Biochemist: The target is a DUF2513 domain-containing protein from Vibrionaceae.

Target sequence: MQIDLEYMAKLCSVFLESDTAMVGLKEFDLAGIEVGSPILNDSFLFHVQLMLDSCLISDINGDNSGLATIGILLNGDGSYRSQNKKFRLTQKGHDFSKSLTNKEILNKLATELKDAPFKLIFDGGQKLLEHYVKKKLDQLLAVE

Starting binder: SARRRRRRLIDEILEFFADNDLPEEDYEAFLDLYIKYIDNEDEEEDEEIAEEIERELRELLRRIQQ

Folding the sequences together gives this model.
């Protein structure tokens, strides 16, 4: 399964739009993102695991070690149990999410870098965001 | 066209990155060139700048393929 950056942007929006410092699995279902039951939705599983592996999400203590950190306990038959744990974006997760809220950046990442390793997608998003912020600032300072 | 040639070169580098785990400096070098490429395309494109970016992209591709 390949990274779906439009889907990741939706996952990030759950954290950004929440009034609470942390979210649980229920917040994703409430936002219309299928978590799946009794089997995890494959797209959800893939992207959440990627976010854990990339240190984009964690528990309150910064633990990103696996699915159990976010309250997912896999059974031997392929189903899962939920422990109602809360988790948050890390600083790295906030930085990435900010790049995806810019539709021009999201479009460039999703069309031009979509097959790149995640590190390149992440770093590309950060560089594009920095570049466009600088460009817009230069335009504002030149026009008065 | 020269524009299509440069796009194919970028795509070839991205395909190599997808298949290989490379040092941080190679990703940084690519991204610096990619930003210059986008910036040159978005403004009044200077062909001399585009050719220099193309040369640097070819040098990067040659280096990472070693």
């Amino acid at each position: 399964m390949q990274i779906d950056l439009e889907y990741m942007a939706k996952l990030c929006s759950v954290f950004l739009e929440s009034d609470t410092a942390m979210v649980g699995l229920k917040e994703f279902d409430l936002a219309g993102i299928e978590v799946g039951s009794p089997i995890l939705n494959d797209s959800f599983l893939f992207h959440v695991q990627l976010m854990l592996d990339s240190c984009l999400i964690s528990d309150i203590n910064g633990d990103n070690s696996g699915l159990a950190t976010i309250g997912i306990l896999l059974n031997g038959d392929g189903s899962y149990r939920s422990q109602n744990k809360k988790f948050r974006l890390t600083q790295k997760g906030h930085d990435f999410s900010k790049s995806l809220t810019n539709k021009e950046i999201l479009n460039k990442l999703a069309t031009e870098l979509k097959d790149a390793p995640f590190k390149l997608i992440f770093d590309g998003g950060q560089k594009l965001l920095e570049h466009y912020v600088k460009k817009k600032l230069d335009q504002l300072l030149a026009v008065e | 066209s020269a524009r299509r040639r440069r796009r194919r070169l970028i795509d070839e580098i991205l395909e190599f990155f997808a298949d290989n785990d490379l040092p941080e400096e190679d990703y940084e070098a690519f991204l610096d060139l990619y930003i210059k490429y986008i910036d040159n395309e978005d403004e009044e494109e200077d062909e001399e700048i585009a050719e220099e970016i193309e040369r640097e992209l070819r040098e990067l591709l040659r280096r990472i393929q070693q």

Structural biologist: Every structure and binding outcome here is computed, not measured.

Biochemist: The starting binder is our template. Gain, loss or no change from tyrosine in place of its Glu24 and isoleucine in place of Phe30?

Structural biologist: A predicted loss. In the template, both sit on the binder's second helix: Glu24 forms a salt bridge with target Lys119, though near the like-charged Asp123, and Phe30 rests on target Leu120. The variant has no reliable placement, perhaps from losing the charge or the ring.

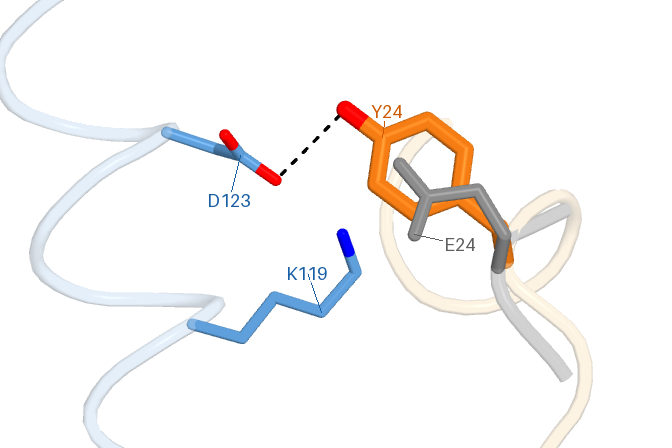
Tyrosine in place of Glu24 near Lys119 and Asp123, with the old side chain gray, the new orange and target residues blue. Throughout, dashed lines are the polar contacts of just the one model drawn; the description keeps to bonds found in a majority of the models.

Biochemist: Is alanine in place of Phe17, with glutamate in place of Phe30, a gain or a loss?

Structural biologist: A large predicted loss, with no dependable pose. Phe17, on the first helix, covers target Pro117 and Leu120. Removing both rings and adding a charge probably spoils that nonpolar patch.

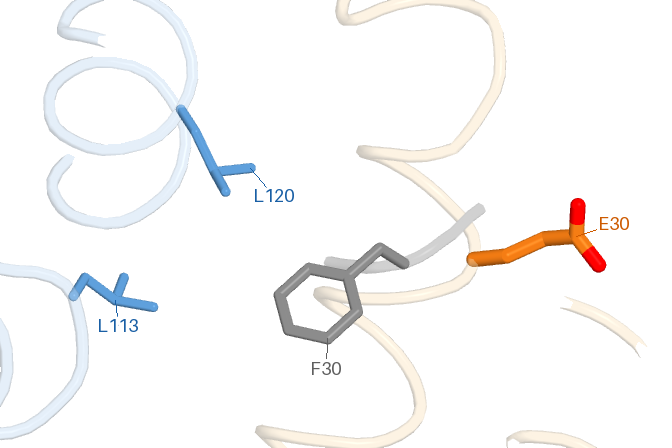
Glutamate in place of Phe30 near target Leu113 and Leu120, overlaid on the template's pose.

Biochemist: Does aspartate in place of Glu28, with glutamine in place of Phe30, leave binding unchanged?

Structural biologist: No, predicted binding falls sharply, and the pose is uncertain. Glu28, on the second helix, only grazes target Lys127, so I suspect the polar glutamine facing target Leu120.

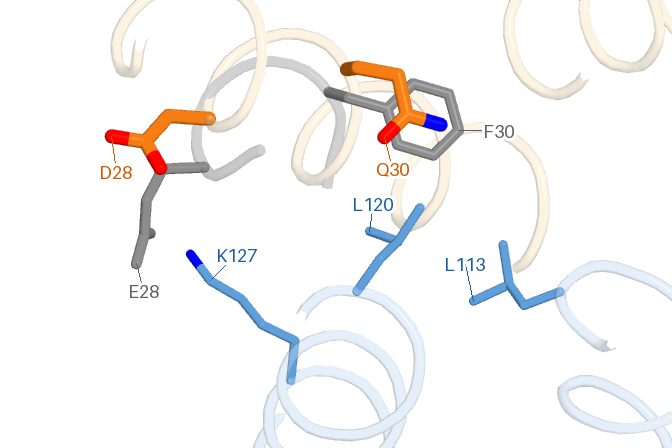
Glutamine in place of Phe30 and aspartate in place of Glu28, near target Leu113, Leu120 and Lys127.

Biochemist: With threonine in place of Tyr27 and phenylalanine in place of Leu31, is the binder less sticky?

Structural biologist: No, about equally sticky in the model, so the template stays. Along the second helix, Thr27 keeps tyrosine's contact with target Leu120 but not Lys119. Phe31 retains leucine's contacts with target Leu120, Asp123, Gly124 and Lys127, and adds Leu113. Binder Glu24 loses its salt bridge, and these changes may cancel.

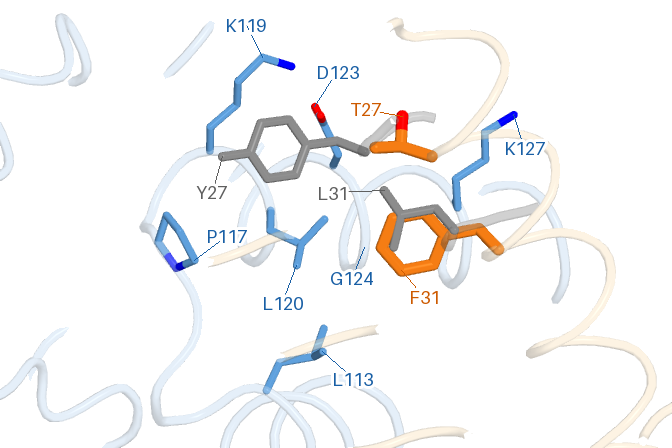
Phenylalanine in place of Leu31 and threonine in place of Tyr27, near target Leu113, Lys119 and Leu120.

Biochemist: How would alanine in place of Phe30 and glutamate in place of Asp42 change engagement?

Structural biologist: They weaken predicted engagement. Like the aspartate, Glu42 on the second helix lies near the target's acidic Glu104, but it adds a salt bridge to Lys108 and a hydrogen bond to Tyr132. That apparently cannot offset Ala30 leaving target Leu120, Phe17 leaving Pro117 and Glu24 leaving Lys119.

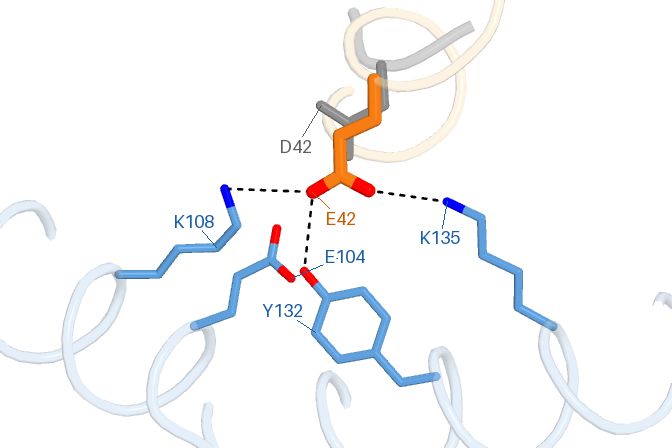
Glutamate in place of Asp42 near target Glu104, Lys108 and Tyr132.

Biochemist: With phenylalanine in place of Leu14 and tyrosine in place of Phe30, is binding less or more avid?

Structural biologist: Less avid, by prediction, with no trustworthy pose. Leu14, on the first helix, meets target Leu113. Extra bulk there, or a hydroxyl beside target Leu120, may fit poorly.

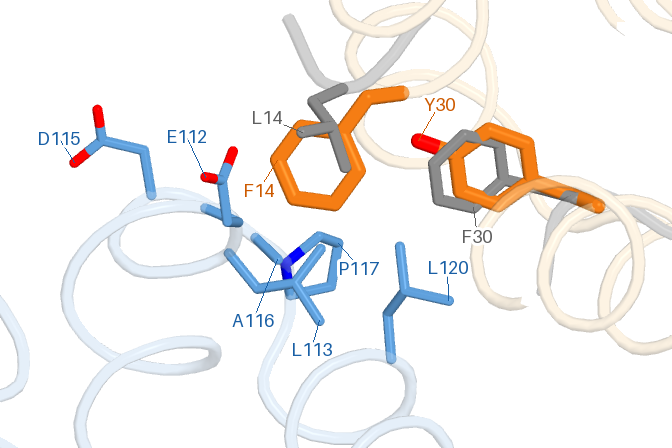
Phenylalanine in place of Leu14 and tyrosine in place of Phe30, near target Leu113 and Leu120.

Biochemist: Gain, loss or no change from lysine in place of Tyr34 and glutamate in place of Ile38?

Structural biologist: A computed loss, without a settled pose. On the second helix, Tyr34 lies against target Glu112 and Leu113, hydrogen bonding to the former, while Ile38 leans on target Lys108. The new charges look complementary, but probably cannot replace that packing.

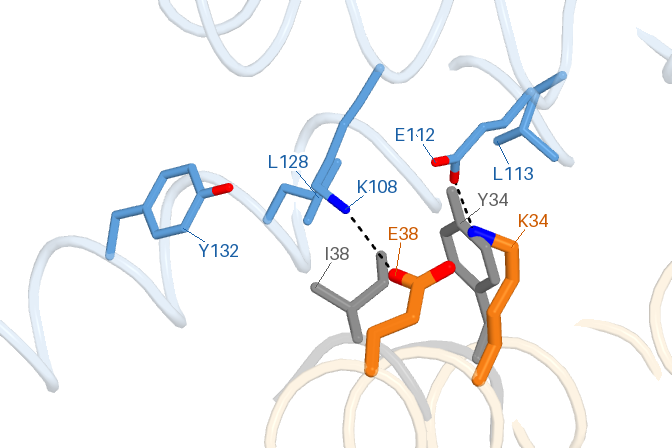
Glutamate in place of Ile38 and lysine in place of Tyr34, near target Lys108, Glu112 and Leu113.

Biochemist: Is histidine in place of Ala18, with glutamine in place of Ile35, a gain or a loss?

Structural biologist: A large loss in the model, and the placement is unclear. Ala18, on the first helix, just brushes target Asp115 and Pro117. Ile35, on the second, nestles against target Lys127, Leu128 and His131, where a polar amide may be a poor substitute.

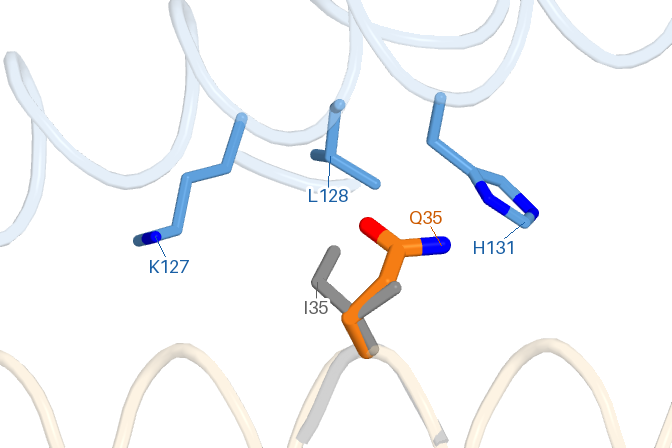
Glutamine in place of Ile35 near target Lys127, Leu128 and His131, overlaid on the template's pose.

Biochemist: Does isoleucine in place of Leu14, with alanine in place of Tyr34, leave binding unchanged?

Structural biologist: No, expected binding drops steeply, with no convincing pose. Both original residues touch target Leu113. Isoleucine changes the branching and alanine removes a whole ring, plausibly leaving it poorly covered.

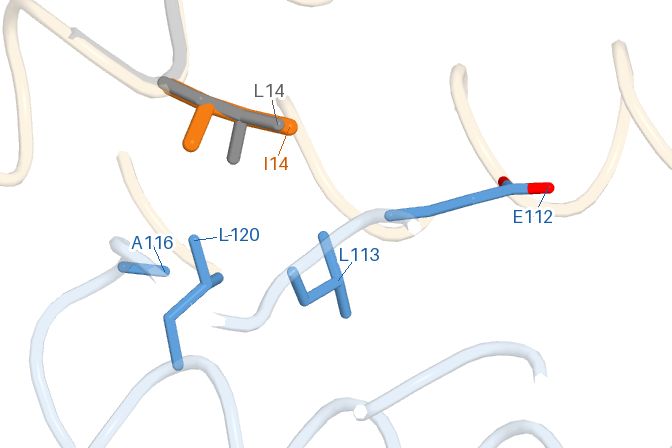
Isoleucine in place of Leu14 near target Glu112 and Leu113, overlaid on the template's pose.

Biochemist: With phenylalanine in place of both Tyr27 and Asp42, is the binder less sticky?

Structural biologist: Yes, far less in the prediction, and its position is uncertain. Phe27 keeps the ring that meets target Lys119 and Leu120, while Phe42 removes a like-charge pairing with target Glu104. The old contacts don't explain this loss.

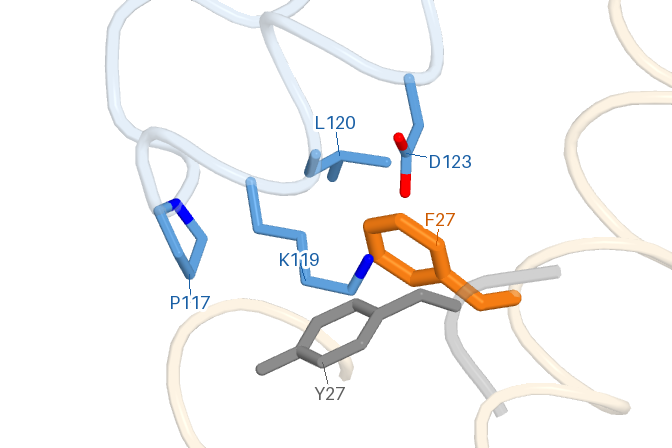
Phenylalanine in place of Tyr27 near target Lys119, Leu120 and Asp123.

Biochemist: How would valine in place of Leu31 and histidine in place of Tyr34 change engagement?

Structural biologist: Modelled engagement weakens. The shorter Val31 still touches target Asp123 and Lys127 but misses Leu120 and Gly124. His34 keeps tyrosine's packing without its hydrogen bond to target Glu112. Smaller residues seem to underfill this surface.

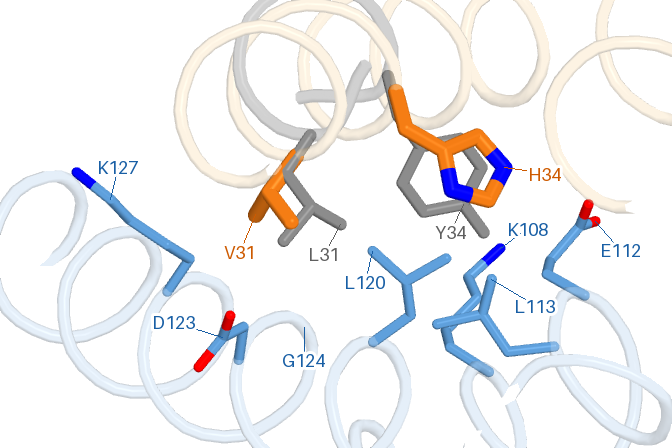
Valine in place of Leu31 and histidine in place of Tyr34, near target Glu112, Leu120 and Gly124.

Biochemist: With glutamate in place of Arg7 and histidine in place of Phe30, is binding less or more avid?

Structural biologist: Much less avid, as computed, with no reliable pose. Arg7, on the first helix, pairs with target Glu112, which glutamate should repel. Histidine also offers target Leu120 a more polar ring.

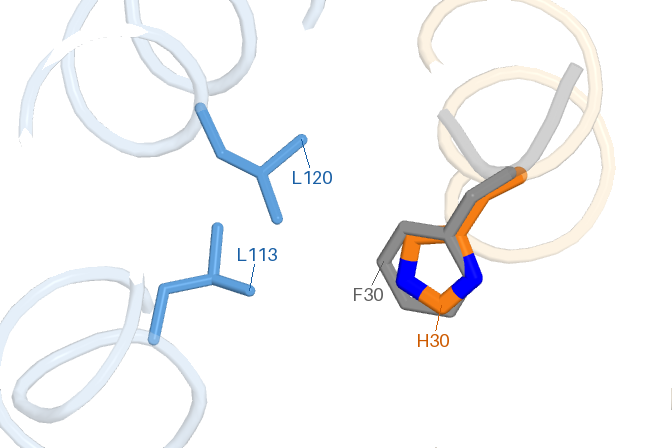
Histidine in place of Phe30 near target Leu113 and Leu120.

Biochemist: Gain, loss or no change from isoleucine in place of Tyr27 and tryptophan in place of Tyr34?

Structural biologist: A large predicted gain, and this becomes the template. Ile27 preserves the contacts with target Lys119 and Leu120. Trp34 gives up the hydrogen bond but still lies against target Glu112 and Leu113, and now reaches Gly124 and Leu128. Broader nonpolar coverage is a plausible reason, though either mutation could contribute.

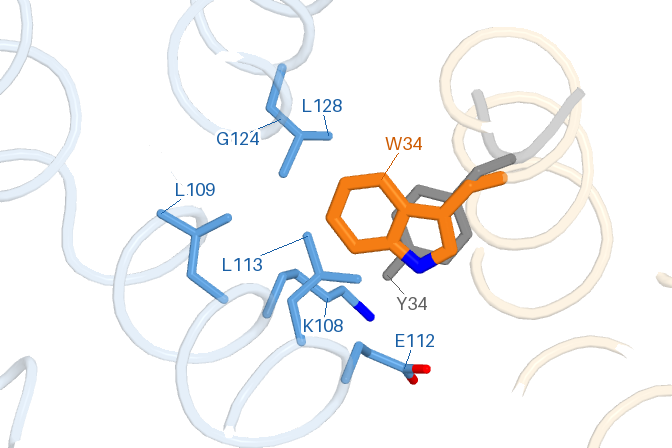
Tryptophan in place of Tyr34 near target Glu112, Leu113, Gly124 and Leu128.

Biochemist: Is phenylalanine in place of Ile35, with methionine in place of Ile38, a gain or a loss?

Structural biologist: A large computed loss. Met38 still meets target Lys108, but Phe35 keeps only His131, abandoning Lys127 and Leu128. Binder Asp39 also loses its hydrogen bond to target His131 and salt bridge to Lys135. The ring may be too bulky here.

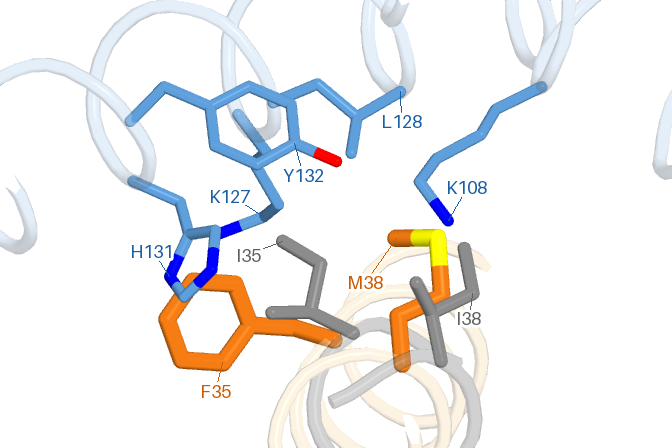
Phenylalanine in place of Ile35 and methionine in place of Ile38, near target Lys108, Leu128 and His131.

Biochemist: Does alanine in place of Arg7, with methionine in place of Leu31, leave binding unchanged?

Structural biologist: No, predicted binding falls a long way. Ala7 cannot form the salt bridge with target Glu112, and Met31 keeps leucine's contacts except target Gly124. Either could matter.

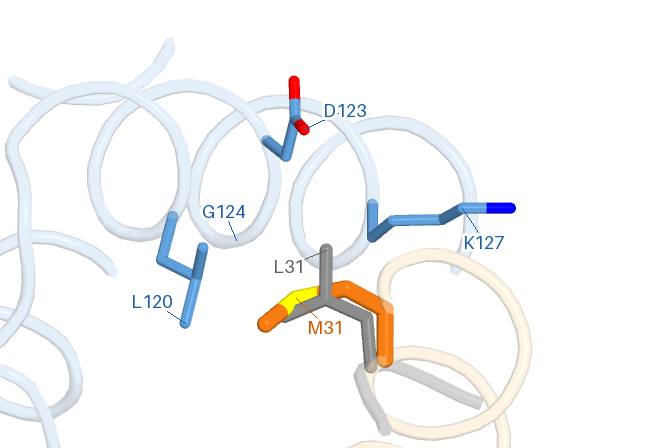
Methionine in place of Leu31 near target Leu120, Asp123, Gly124 and Lys127.

Biochemist: With phenylalanine in place of Ile38 and lysine in place of Asp39, is the binder less sticky?

Structural biologist: Yes, much less in the model. Phe38 extends beyond target Lys108 to Leu128, His131 and Tyr132. However, neighboring Lys39 forfeits aspartate's bonds to target His131 and Lys135, and binder Asp42 loses the salt bridge it makes with Lys108 in this template. Added packing seemingly cannot compensate.

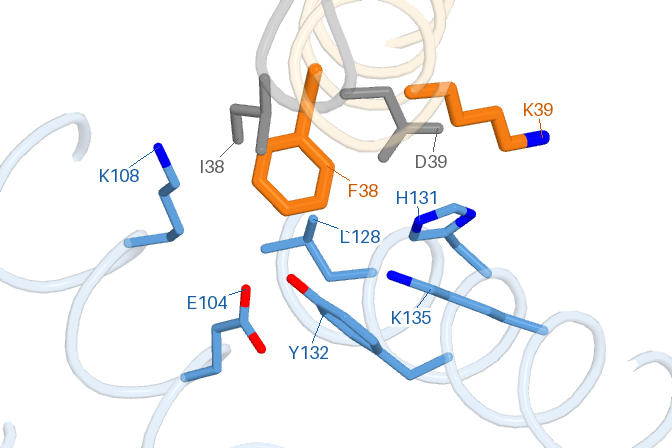
Phenylalanine in place of Ile38 and lysine in place of Asp39, near target Lys108, His131 and Lys135.

Biochemist: How would tryptophan in place of Ala18 and lysine in place of Asp42 change engagement?

Structural biologist: Predicted engagement weakens greatly, with no dependable pose. Tryptophan may crowd the target's loop at Asp115 and Pro117, while lysine puts a positive charge where aspartate pairs with target Lys108.

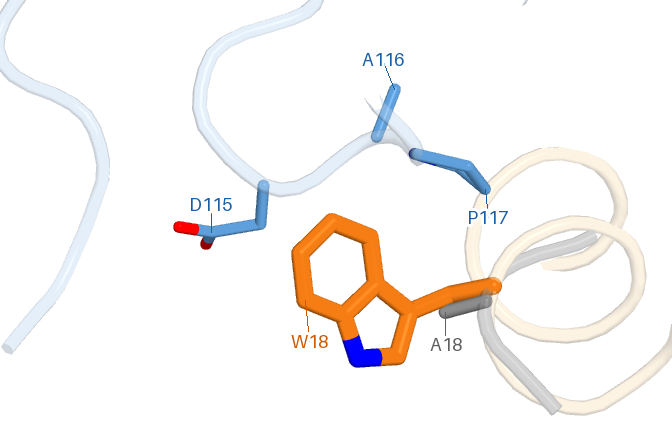
Tryptophan in place of Ala18 near target Asp115, Ala116 and Pro117, overlaid on the template's pose.

Biochemist: With asparagine in place of Ala18 and histidine in place of Glu45, is binding less or more avid?

Structural biologist: More avid, by prediction, so this becomes the template. Where alanine only skims the loop, Asn18 hydrogen bonds to the backbone of target Asp115 and rests against Pro117. Binder Arg7 also packs against target Glu112, though Trp34 leaves Gly124. Position 45, in a binder loop, makes no lasting contact either way, so asparagine is the likelier cause, though it isn't isolated.

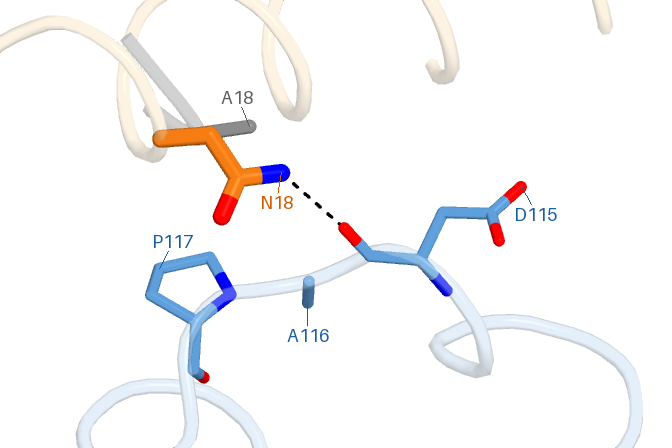
Asparagine in place of Ala18 near target Asp115, Ala116 and Pro117.

Biochemist: Gain, loss or no change from methionine in place of Phe17 and glutamate in place of Asp42?

Structural biologist: A large predicted loss. Glu42 has the same charged neighbors as aspartate, but Met17 keeps target Leu120 without Pro117, and binder Ile27 slips off Leu120. The ring may help organize this patch.

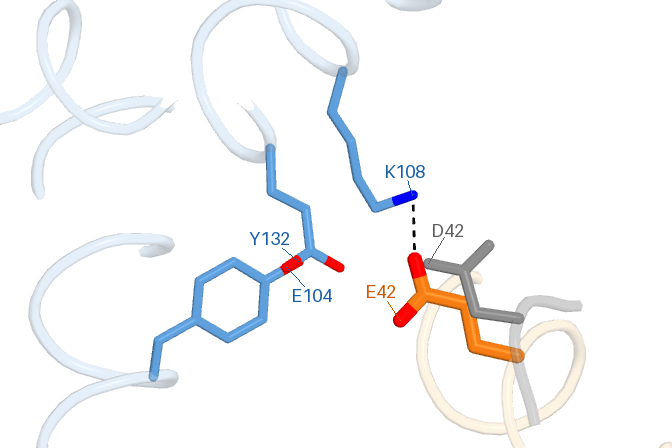
Glutamate in place of Asp42 near target Glu104, Lys108 and Tyr132.

Biochemist: Which design comes out best overall?

Structural biologist: The one carrying Asn18, Ile27, Trp34 and His45, predicted to bind far better than the start, with a confidently modelled interface.

Final binder: SARRRRRRLIDEILEFFNDNDLPEEDIEAFLDLWIKYIDNEDEEHDEEIAEEIERELRELLRRIQQ

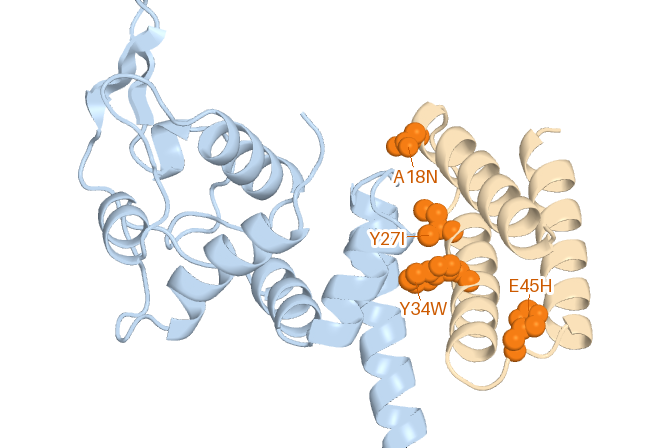
The whole final complex, with the target pale blue, the binder pale orange and side chains that differ from the start as orange spheres.

Biochemist: What does this target want from a binder?

Structural biologist: The predictions favor a well-fitted nonpolar center. Binder Leu14, Phe17, Ile27, Phe30, Leu31, Trp34, Ile35 and Ile38 together cover target Leu113, Pro117, Leu120 and Leu128, with a large aromatic at 34 and compact, branched residues at 27 and 35.

Around that center, they favor a small hydrogen-bonding side chain at 18 for the target's loop, and arginine at 7 for target Glu112. Acidic residues suit the target's lysines: 24 for Lys119, 28 and 32 for Lys127, 39 and 43 for Lys135, and 42 for Lys108.

They disfavor replacing Phe17 or Phe30, shrinking 31 or 34, putting rings at 18 or 35, and reversing the charge at 7, 39 or 42. Because every round pairs mutations, each single-position preference remains an inference.